Client: My target is a HAD family hydrolase from an Oscillospiraceae bacterium: MRYTHCIWDFNGTILNDMSAGIRAVNELLGKRELPQILSIEQYRNVFGFPVKSYYETLGFDFSKEPYDKIAHEWVALYLEYVKDCSLCDGVAQTLEKFNSCGLEQVLLSATESDMLMGQIEELGLKDFFSEILGLDNIYAVSKLSMACEWKKRKPDITAFMIGDTEHDFAVATAMGVDCYLVCAGHQSRARLEKLGVPVFDDLYELTEFLEKKELI

The starting design is a 66-residue minibinder: QKLLTAEEVKEILRRFAKNSESAMKYYRELAKEIKDGETYTEEEAQAFVKRLFKKHPHLFFDGFEE

A model of the two together, with the target as the first chain:
Amino acid sequence: MRYTHCIWDFNGTILNDMSAGIRAVNELLGKRELPQILSIEQYRNVFGFPVKSYYETLGFDFSKEPYDKIAHEWVALYLEYVKDCSLCDGVAQTLEKFNSCGLEQVLLSATESDMLMGQIEELGLKDFFSEILGLDNIYAVSKLSMACEWKKRKPDITAFMIGDTEHDFAVATAMGVDCYLVCAGHQSRARLEKLGVPVFDDLYELTEFLEKKELI
Amino acid sequence: QKLLTAEEVKEILRRFAKNSESAMKYYRELAKEIKDGETYTEEEAQAFVKRLFKKHPHLFFDGFEE
């Protein structure tokens, strides 16, 4: 049975924003004389959910500074640094391939909708997506709830989700769709493989797998 | 055009803000602008949510929810 829909996560899957996130947290760590993240490998081994726990692992002391203050500072820096980020490897080619296969392509992100649209327009990707779902729906306040509400409106589709984190696996599971993870984003292969879904080095490997299985 | 009660608009804002102390402080200020007994369009409710986001953008990123 061939898929009819591909659901894309944005951060770490389409947008190569790992460097912006690391740069932002390293600035906060440096100001507090805490050990910094020195490599993408180290980052992928420590980043996780909830983000509060990730900050605690890095050494932030929430008895001294509240979590909300640290989170706000990080986002401010991230938003400045993300302006210089580009696509993850293979995104443009994969979007074109999936379009030629007749897949409906849907973008799903916890990013606020106006910001998400601006980023997608700047990257030149808007026309690939039949729907762009960011957080500005007054009835859905999280990525997971937004995904579930969208899926309820689409009962007759055969869909898969592409993401880069354990959170994307949780979202796909909640929607009842197949999940494929790429370990070129925010979390390491070793961590993602524990989830029991297919994990790929990159989008090229994922696309080849889908073609070989005649799923697209 | 669908109309929302003041209580529905406040509940929408509260759901976004509830896991952030700083966002809850700002929510309480926004709630003062939402008059009991009045109705709001979905567009007006969305405008309140966008104000919350502008002040507390971390609420709209993966992994900051609890």
């Amino acid at each position: 049975m061939r898929y009819t829909h591909c659901i894309w996560d944005f951060n770490g899957t389409i947008l190569n924003d790992m460097s912006a996130g690391i740069r932002a947290v390293n600035e906060l760590l440096g100001k507090r004389e805490l050990p910094q993240i020195l490599s993408i490998e180290q980052y992928r081994n420590v980043f996780g959910f909830p983000v509060k726990s990730y900050y605690e692992t890095l050494g932030f002391d929430f008895s001294k500074e509240p979590y909300d203050k640290i989170a706000h500072e990080w986002v401010a820096l991230y938003l400045e640094y993300v302006k210089d980020c580009s696509l993850c490897d293979g995104v443009a080619q994969t979007l074109e391939k999936f379009n030629s296969c007749g897949l409906e392509q849907v973008l799903l992100s916890a990013t606020e909708s106006d910001m998400l649209m601006g980023q997608i327009e700047e990257l030149g990707l808007k026309d690939f997506f039949s729907e762009i779902l960011g957080l500005d729906n007054i009835y859905a306040v999280s990525k997971l709830s937004m995904a579930c509400e969208w899926k309820k409106r689409k009962p007759d589709i055969t869909a898969f989700m592409i993401g880069d984190t354990e959170h994307d696996f949780a979202v796909a599971t909640a929607m009842g769709v197949d999940c494929y993870l790429v370990c070129a984003g925010h979390q390491s292969r070793a961590r993602l493989e524990k989830l029991g879904v297919p994990v790929f080095d990159d989008l090229y490997e994922l696309t080849e797998f889908l073609e070989k299985k005649e799923l697209i | 055009q669908k109309l929302l009660t003041a209580e529905e608009v406040k509940e929408i804002l509260r759901r976004f803000a509830k896991n952030s102390e700083s966002a809850m402080k700002y929510y309480r200020e926004l709630a003062k602008e939402i008059k009991d007994g009045e109705t709001y369009t979905e567009e007006e409710a969305q405008a309140f949510v966008k104000r919350l986001f502008k002040k507390h953008p971390h609420l709209f990123f993966d992994g900051f929810e609890e």

How does it sit?

Consultant: Every structure and outcome here is computed, and none has been checked by experiment. Binder helices 1 and 3 meet the target loop from Leu135 to Val141, while the start of helix 2 hydrogen-bonds to target Asp68. Helix 4 and the tail lie along the target helix bearing Ala71, Val75 and Tyr78.

Client: The first trial changes binder Ser20 to Lys and Lys50 to Arg. What happens?

Consultant: Ser20 hydrogen-bonds to target Asp68, and Lys50 forms a salt bridge with target Asp114. Predicted affinity falls, so the starting design remains the parent sequence, on which changes are made. No reliable pose emerges, leaving the cause unclear.

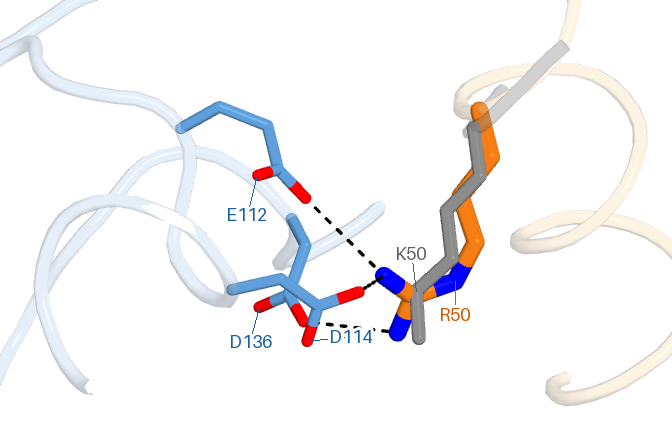
Binder Lys50 to Arg near target Glu112, Asp114 and Asp136, with the old side chain gray, the new one orange and target residues blue. These views use one predicted model apiece and draw its polar contacts as dashes; some don't hold up in repeat predictions, and the text doesn't count them.

Client: What about Ile12 to Asn with Val49 to Ile?

Consultant: Ile12 rests against target Ile138, which Val49 only grazes. The calculation disfavors the pair and cannot place the binder with confidence. Polar Asn may be a poor partner for that hydrophobic side chain.

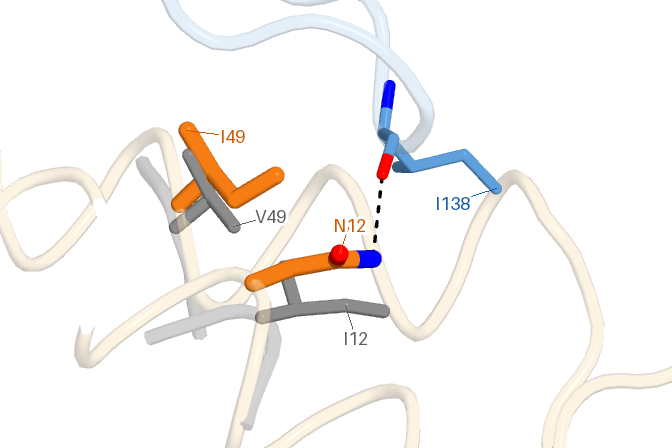
Binder Ile12 to Asn and Val49 to Ile beside target Ile138.

Client: And Glu21 to Trp with Phe53 to Leu?

Consultant: Glu21 hydrogen-bonds through its backbone to target Asp68, and Phe53 lies against target Glu112 and Met115. By the model, this design is less likely to bind. Its placement is too uncertain for contacts to explain why.

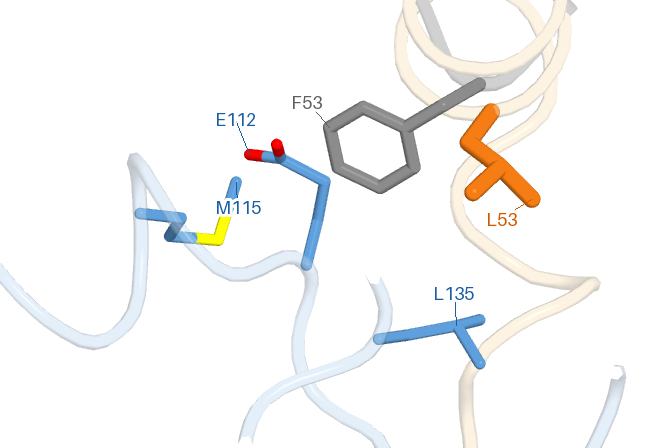
Binder Phe53 to Leu near target Glu112, Met115 and Leu135.

Client: Suppose Phe53 to Leu comes with Phe60 to Met.

Consultant: Phe60, in helix 4, touches target Leu135 and shares target Glu112 with Phe53. Predicted affinity rises sharply, and this becomes the parent sequence. Leu53 now meets target Glu112 and Leu135, while Met60 meets target Thr111, Glu112 and Met115. Binder Ser22 and His56 gain hydrogen bonds to target His72, and binder Asp62 leaves the like charge of target Asp9, though it loses its salt bridge with target Lys143. Two flexible side chains may fit here better than two rings. Leu53 also appears in the previous trial, so its effect seems to depend on its company.

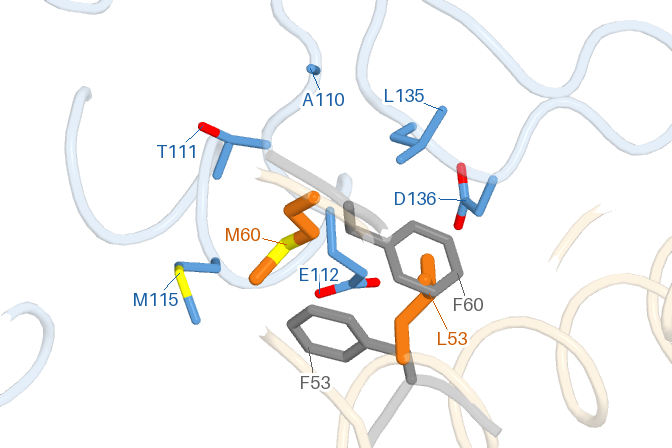
Binder Phe60 to Met and Phe53 to Leu among target Thr111, Glu112, Met115 and Leu135.

Client: How do Lys54 to Arg and Glu65 to Leu fare?

Consultant: Lys54 has no lasting target contact, while Glu65, in the tail, hydrogen-bonds to target Ser142 and His167. The pair is disfavored by the calculation. Leu65 lies against target Val141 and Ser142, which may not repay the lost hydrogen bonds in this setting.

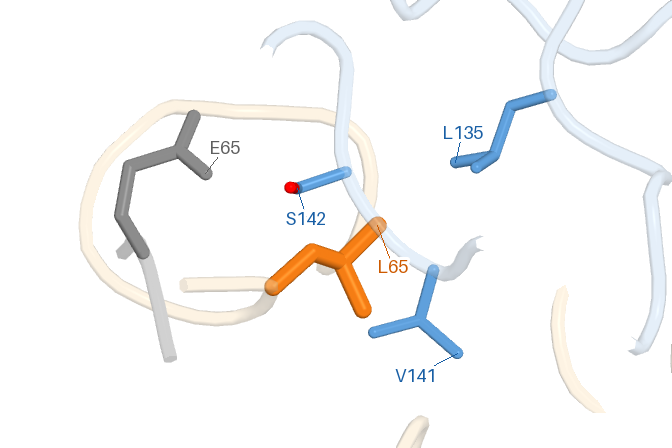
Binder Glu65 to Leu near target Val141 and Ser142, with the old binder overlaid on the new pose.

Client: What of Glu42 to Lys and Leu59 to Lys?

Consultant: Glu42, in helix 3, sits against target Ile138 and hydrogen-bonds to target Tyr139; Leu59 has no regular partner on the target. Predicted affinity falls steeply, with no dependable pose. The charge reversal may upset the loop contact, or Lys59 may disturb the binder's own packing.

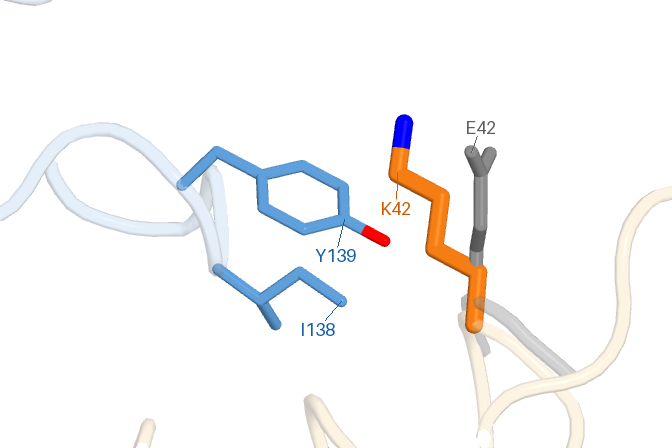
Binder Glu42 to Lys beside target Ile138 and Tyr139.

Client: And Gly63 to Asp with Glu66 to Gln?

Consultant: In the tail, Gly63 brushes target Phe49 and Pro50, and Glu66 makes no consistent contact. The model rates binding less likely. Asp63 hydrogen-bonds to the backbone of target Val51, but binder Asp62 loses its own bond there, and Glu65 loses its bond to target Ser142. The tail may need glycine's flexibility.

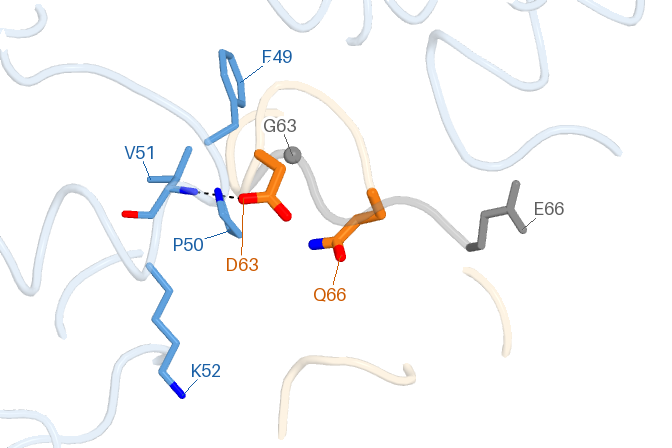
Binder Gly63 to Asp and Glu66 to Gln, with target Phe49 through Lys52.

Client: What do Ser22 to Leu and Val49 to Ala do?

Consultant: Ser22, in helix 2, hydrogen-bonds to target Asp68 and His72; Val49 skims target Ile138. The calculation strongly disfavors this trial. Leu22 keeps the backbone bond to Asp68 but has no hydroxyl for the others, and binder His56 also lets go of His72. Ala49 has no stable contact. Damage to that polar network is a plausible cause, though Ala49 may contribute.

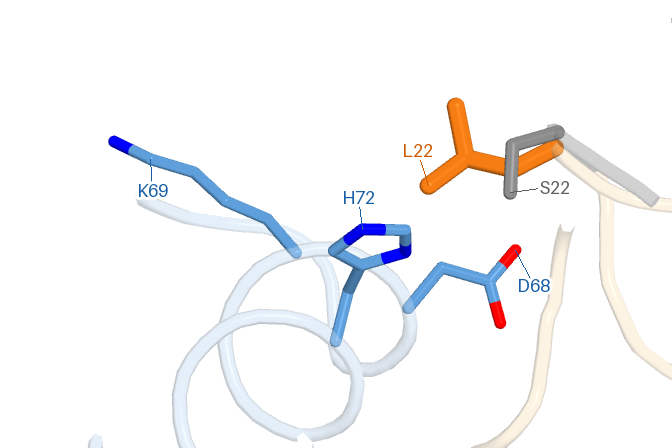
Binder Ser22 to Leu near target Asp68, Lys69 and His72.

Client: How about Gln46 to Arg and Phe64 to Asp?

Consultant: Gln46 leans on target Asp136 and Ile138, and Phe64 on target Pro50, Lys52 and Tyr67. Predicted affinity falls. Arg46 keeps only Ile138, while Asp64 moves to hydrogen-bond with target Lys143, Leu144 and His167, and binder Glu65 loses its bonds. The new polar contacts apparently cannot replace what is given up.

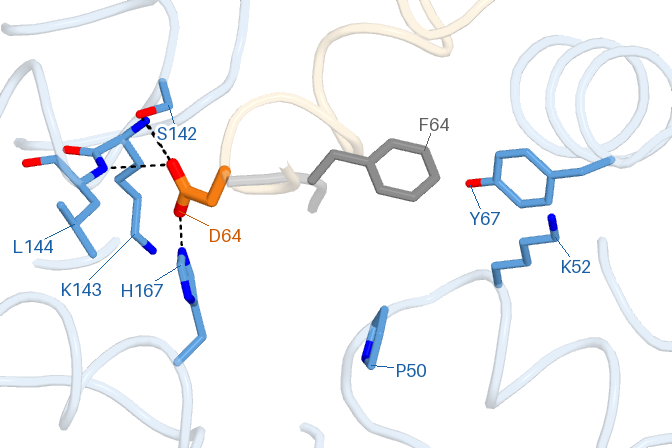
Binder Phe64 to Asp, with target Pro50, Tyr67, Lys143, Leu144 and His167.

Client: And Gln46 to Phe with His58 to Tyr?

Consultant: Gln46 again starts on target Asp136 and Ile138. His58, in helix 4, hydrogen-bonds to target Asp68 and His72 and touches Ala71 and Val75 there. Binding becomes less likely, by the model. Phe46 covers more of the target loop, but binder Leu53 loses its packing, and Tyr58 makes neither hydrogen bond. The larger rings may add surface at the expense of fit.

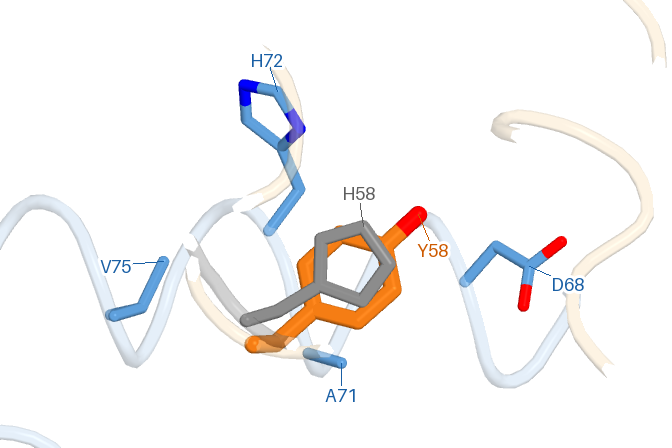
Binder His58 to Tyr against target Asp68, Ala71, His72 and Val75.

Client: What follows from Asp62 to Lys and Glu65 to Arg?

Consultant: Asp62 hydrogen-bonds to target Val51 and Tyr67, and Glu65 to target Ser142 and His167. There is a large fall in predicted affinity. The binder shifts, with Lys62 hardly reaching His167 and Arg65 bonding to the backbone of target Val141. Binder Ser22 and His56 lose their bonds to target His72, suggesting that reversing both charges unsettles more than the tail.

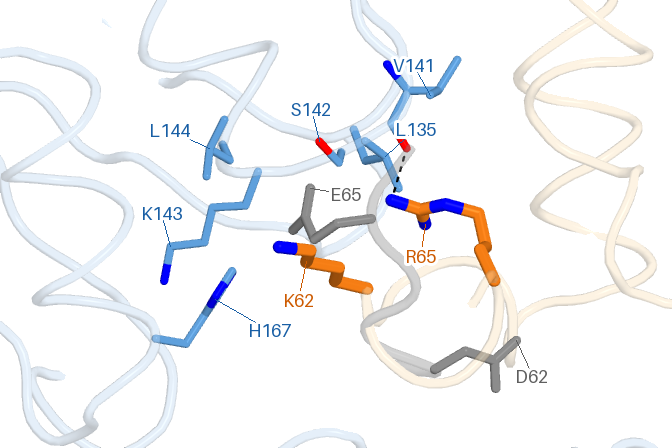
Binder Glu65 to Arg and Asp62 to Lys near target Val141, Lys143 and His167, with the old binder overlaid on the new pose.

Client: What about Asp62 to Met and Glu65 to Leu?

Consultant: The same acidic residues are replaced, with their bonds to target Val51, Tyr67, Ser142 and His167. The calculation favors this pair, making it the parent sequence. Met62 nestles among target Tyr55, Tyr67, Ala71 and Trp74, with a backbone bond to Tyr67, and Leu65 touches target Val141. Binder Gln46 regains a bond to the backbone of target Asp136. Methionine probably suits that aromatic patch better than a charge does. Leu65 is also in an earlier disfavored pair, which hints at Met62, but neither change appears alone.

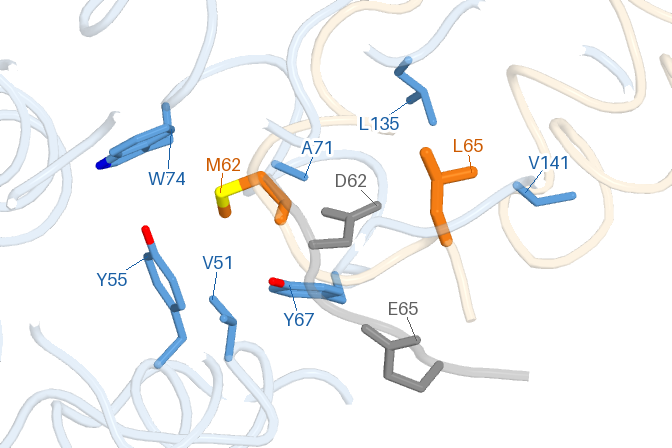
Binder Asp62 to Met and Glu65 to Leu, with target Tyr55, Tyr67, Trp74 and Val141.

Client: How do His58 to Gly and Phe61 to Tyr compare?

Consultant: His58 bonds to target Asp68 and covers target Ala71, His72 and Val75; Phe61 lies on target Trp74, Val75, Tyr78 and Leu79. Predicted affinity falls. Gly58 scarcely reaches Val75, and Tyr61 loses Trp74. Glycine may also loosen helix 4, and the added hydroxyl may suit this hydrophobic surface poorly.

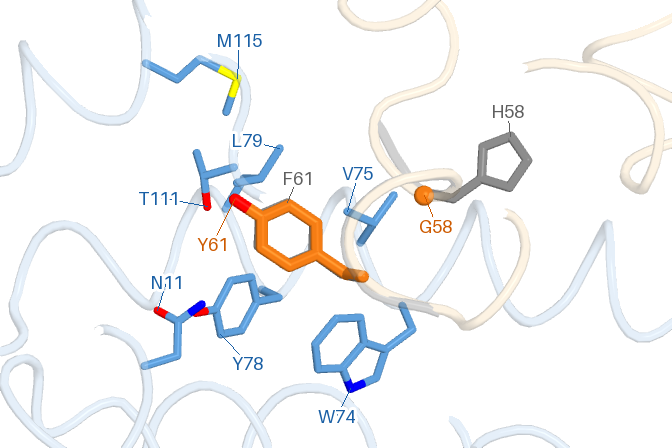
Binder Phe61 to Tyr and His58 to Gly near target Trp74, Val75, Tyr78 and Leu79.

Client: And His58 to Asn with Phe61 to Met?

Consultant: Both old rings lie along that same target helix, sharing Val75. The model makes this design much less likely to bind. Asn58 hydrogen-bonds to target Asp68 and His72 but loses Val75, while Met61 loses target Leu79. Hydrogen bonds seem no substitute for the rings' coverage, though these modest losses hardly explain so large a fall.

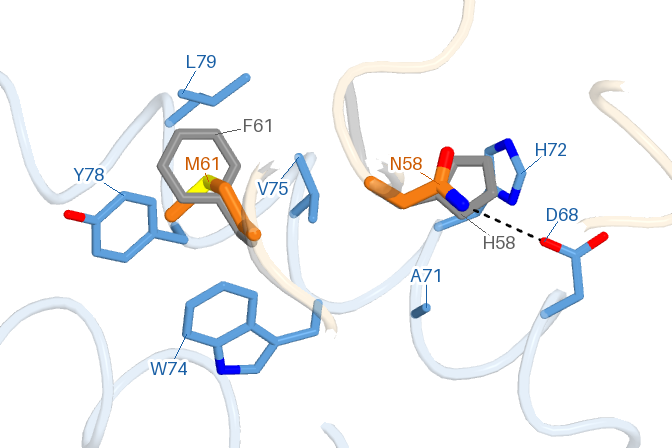
Binder Phe61 to Met and His58 to Asn, with target Asp68, His72, Val75 and Leu79.

Client: What happens with Lys2 to Ile and Ala45 to Pro?

Consultant: Lys2 makes glancing contact with target Tyr139, as Ala45 does with target Ile138. The pair is heavily disfavored by the calculation. Ile2 stays marginal and Pro45 presses on Ile138, but binder Gln46 loses its bond to target Asp136, and Lys50 its packing against target Glu112 and Asp114. Proline, lacking a backbone amide hydrogen, probably distorts helix 3.

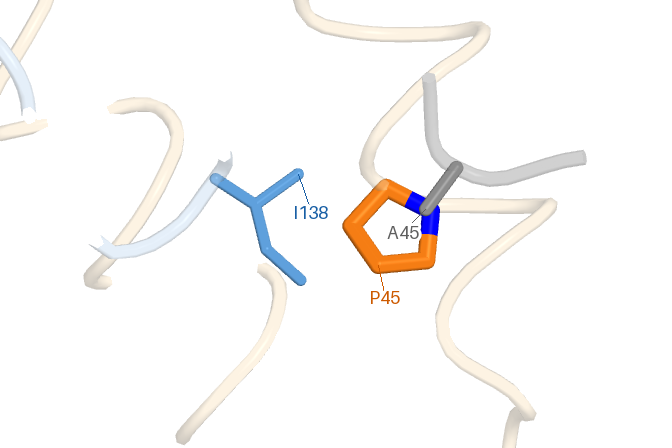
Binder Ala45 to Pro beside target Ile138.

Client: And Phe16 to His with Gln46 to Arg?

Consultant: Phe16, in helix 1, covers target Leu135 and Val141, while Gln46 bonds to the backbone of target Asp136 and touches target Ile138. Predicted affinity falls sharply. His16 keeps both neighbors, Arg46 keeps only Ile138, and binder Lys50 again loses its packing. Histidine may be too polar for that spot, and arginine too long to reproduce glutamine's bond.

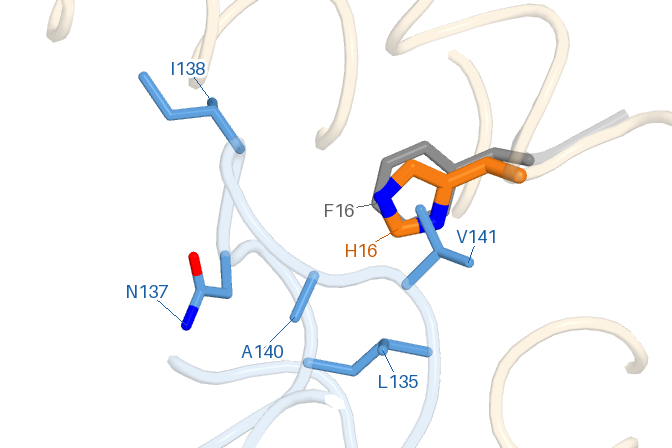
Binder Phe16 to His near target Leu135, Ile138 and Val141.

Client: Which design comes out best overall?

Consultant: The one carrying Phe53 to Leu, Phe60 to Met, Asp62 to Met and Glu65 to Leu. Its interface is confidently modelled, and its predicted affinity is far above the start's. Its sequence is: QKLLTAEEVKEILRRFAKNSESAMKYYRELAKEIKDGETYTEEEAQAFVKRLLKKHPHLMFMGFLE

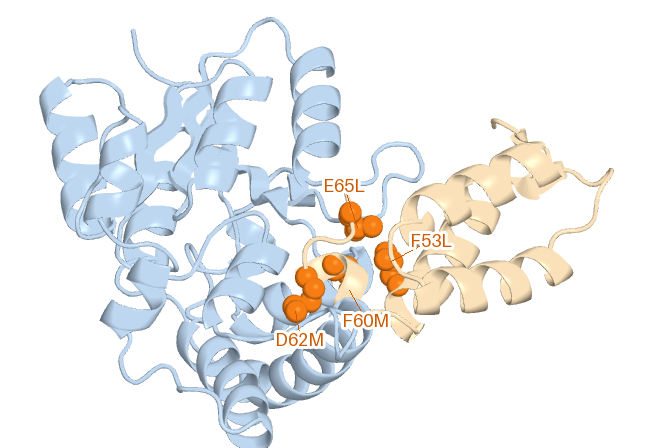
The final complex, with the target pale blue, the binder pale orange and side chains that differ from the start as orange spheres.

Client: So what does this target want from a binder?

Consultant: Since changes come in pairs, single-position preferences are inferences. The predictions favor flexible hydrophobic side chains at binder positions 53 and 60, around target Glu112, Met115 and Leu135. They favor Met62 among target Tyr55, Tyr67 and Trp74, accompanied by Leu65. They also favor keeping His58 and Phe61 against the target helix, nonpolar Ile12 and Phe16 against the target loop, and Gly63 and Phe64 in the tail.

The favored polar contacts are Ser20 and Ser22 at target Asp68 and His72, Glu42 at target Tyr139, Gln46 at target Asp136 and Lys50 at target Asp114. The calculation disfavors designs with proline in helix 3, bulkier residues at 22 or 46, or positive charges at 42, 62 and 65.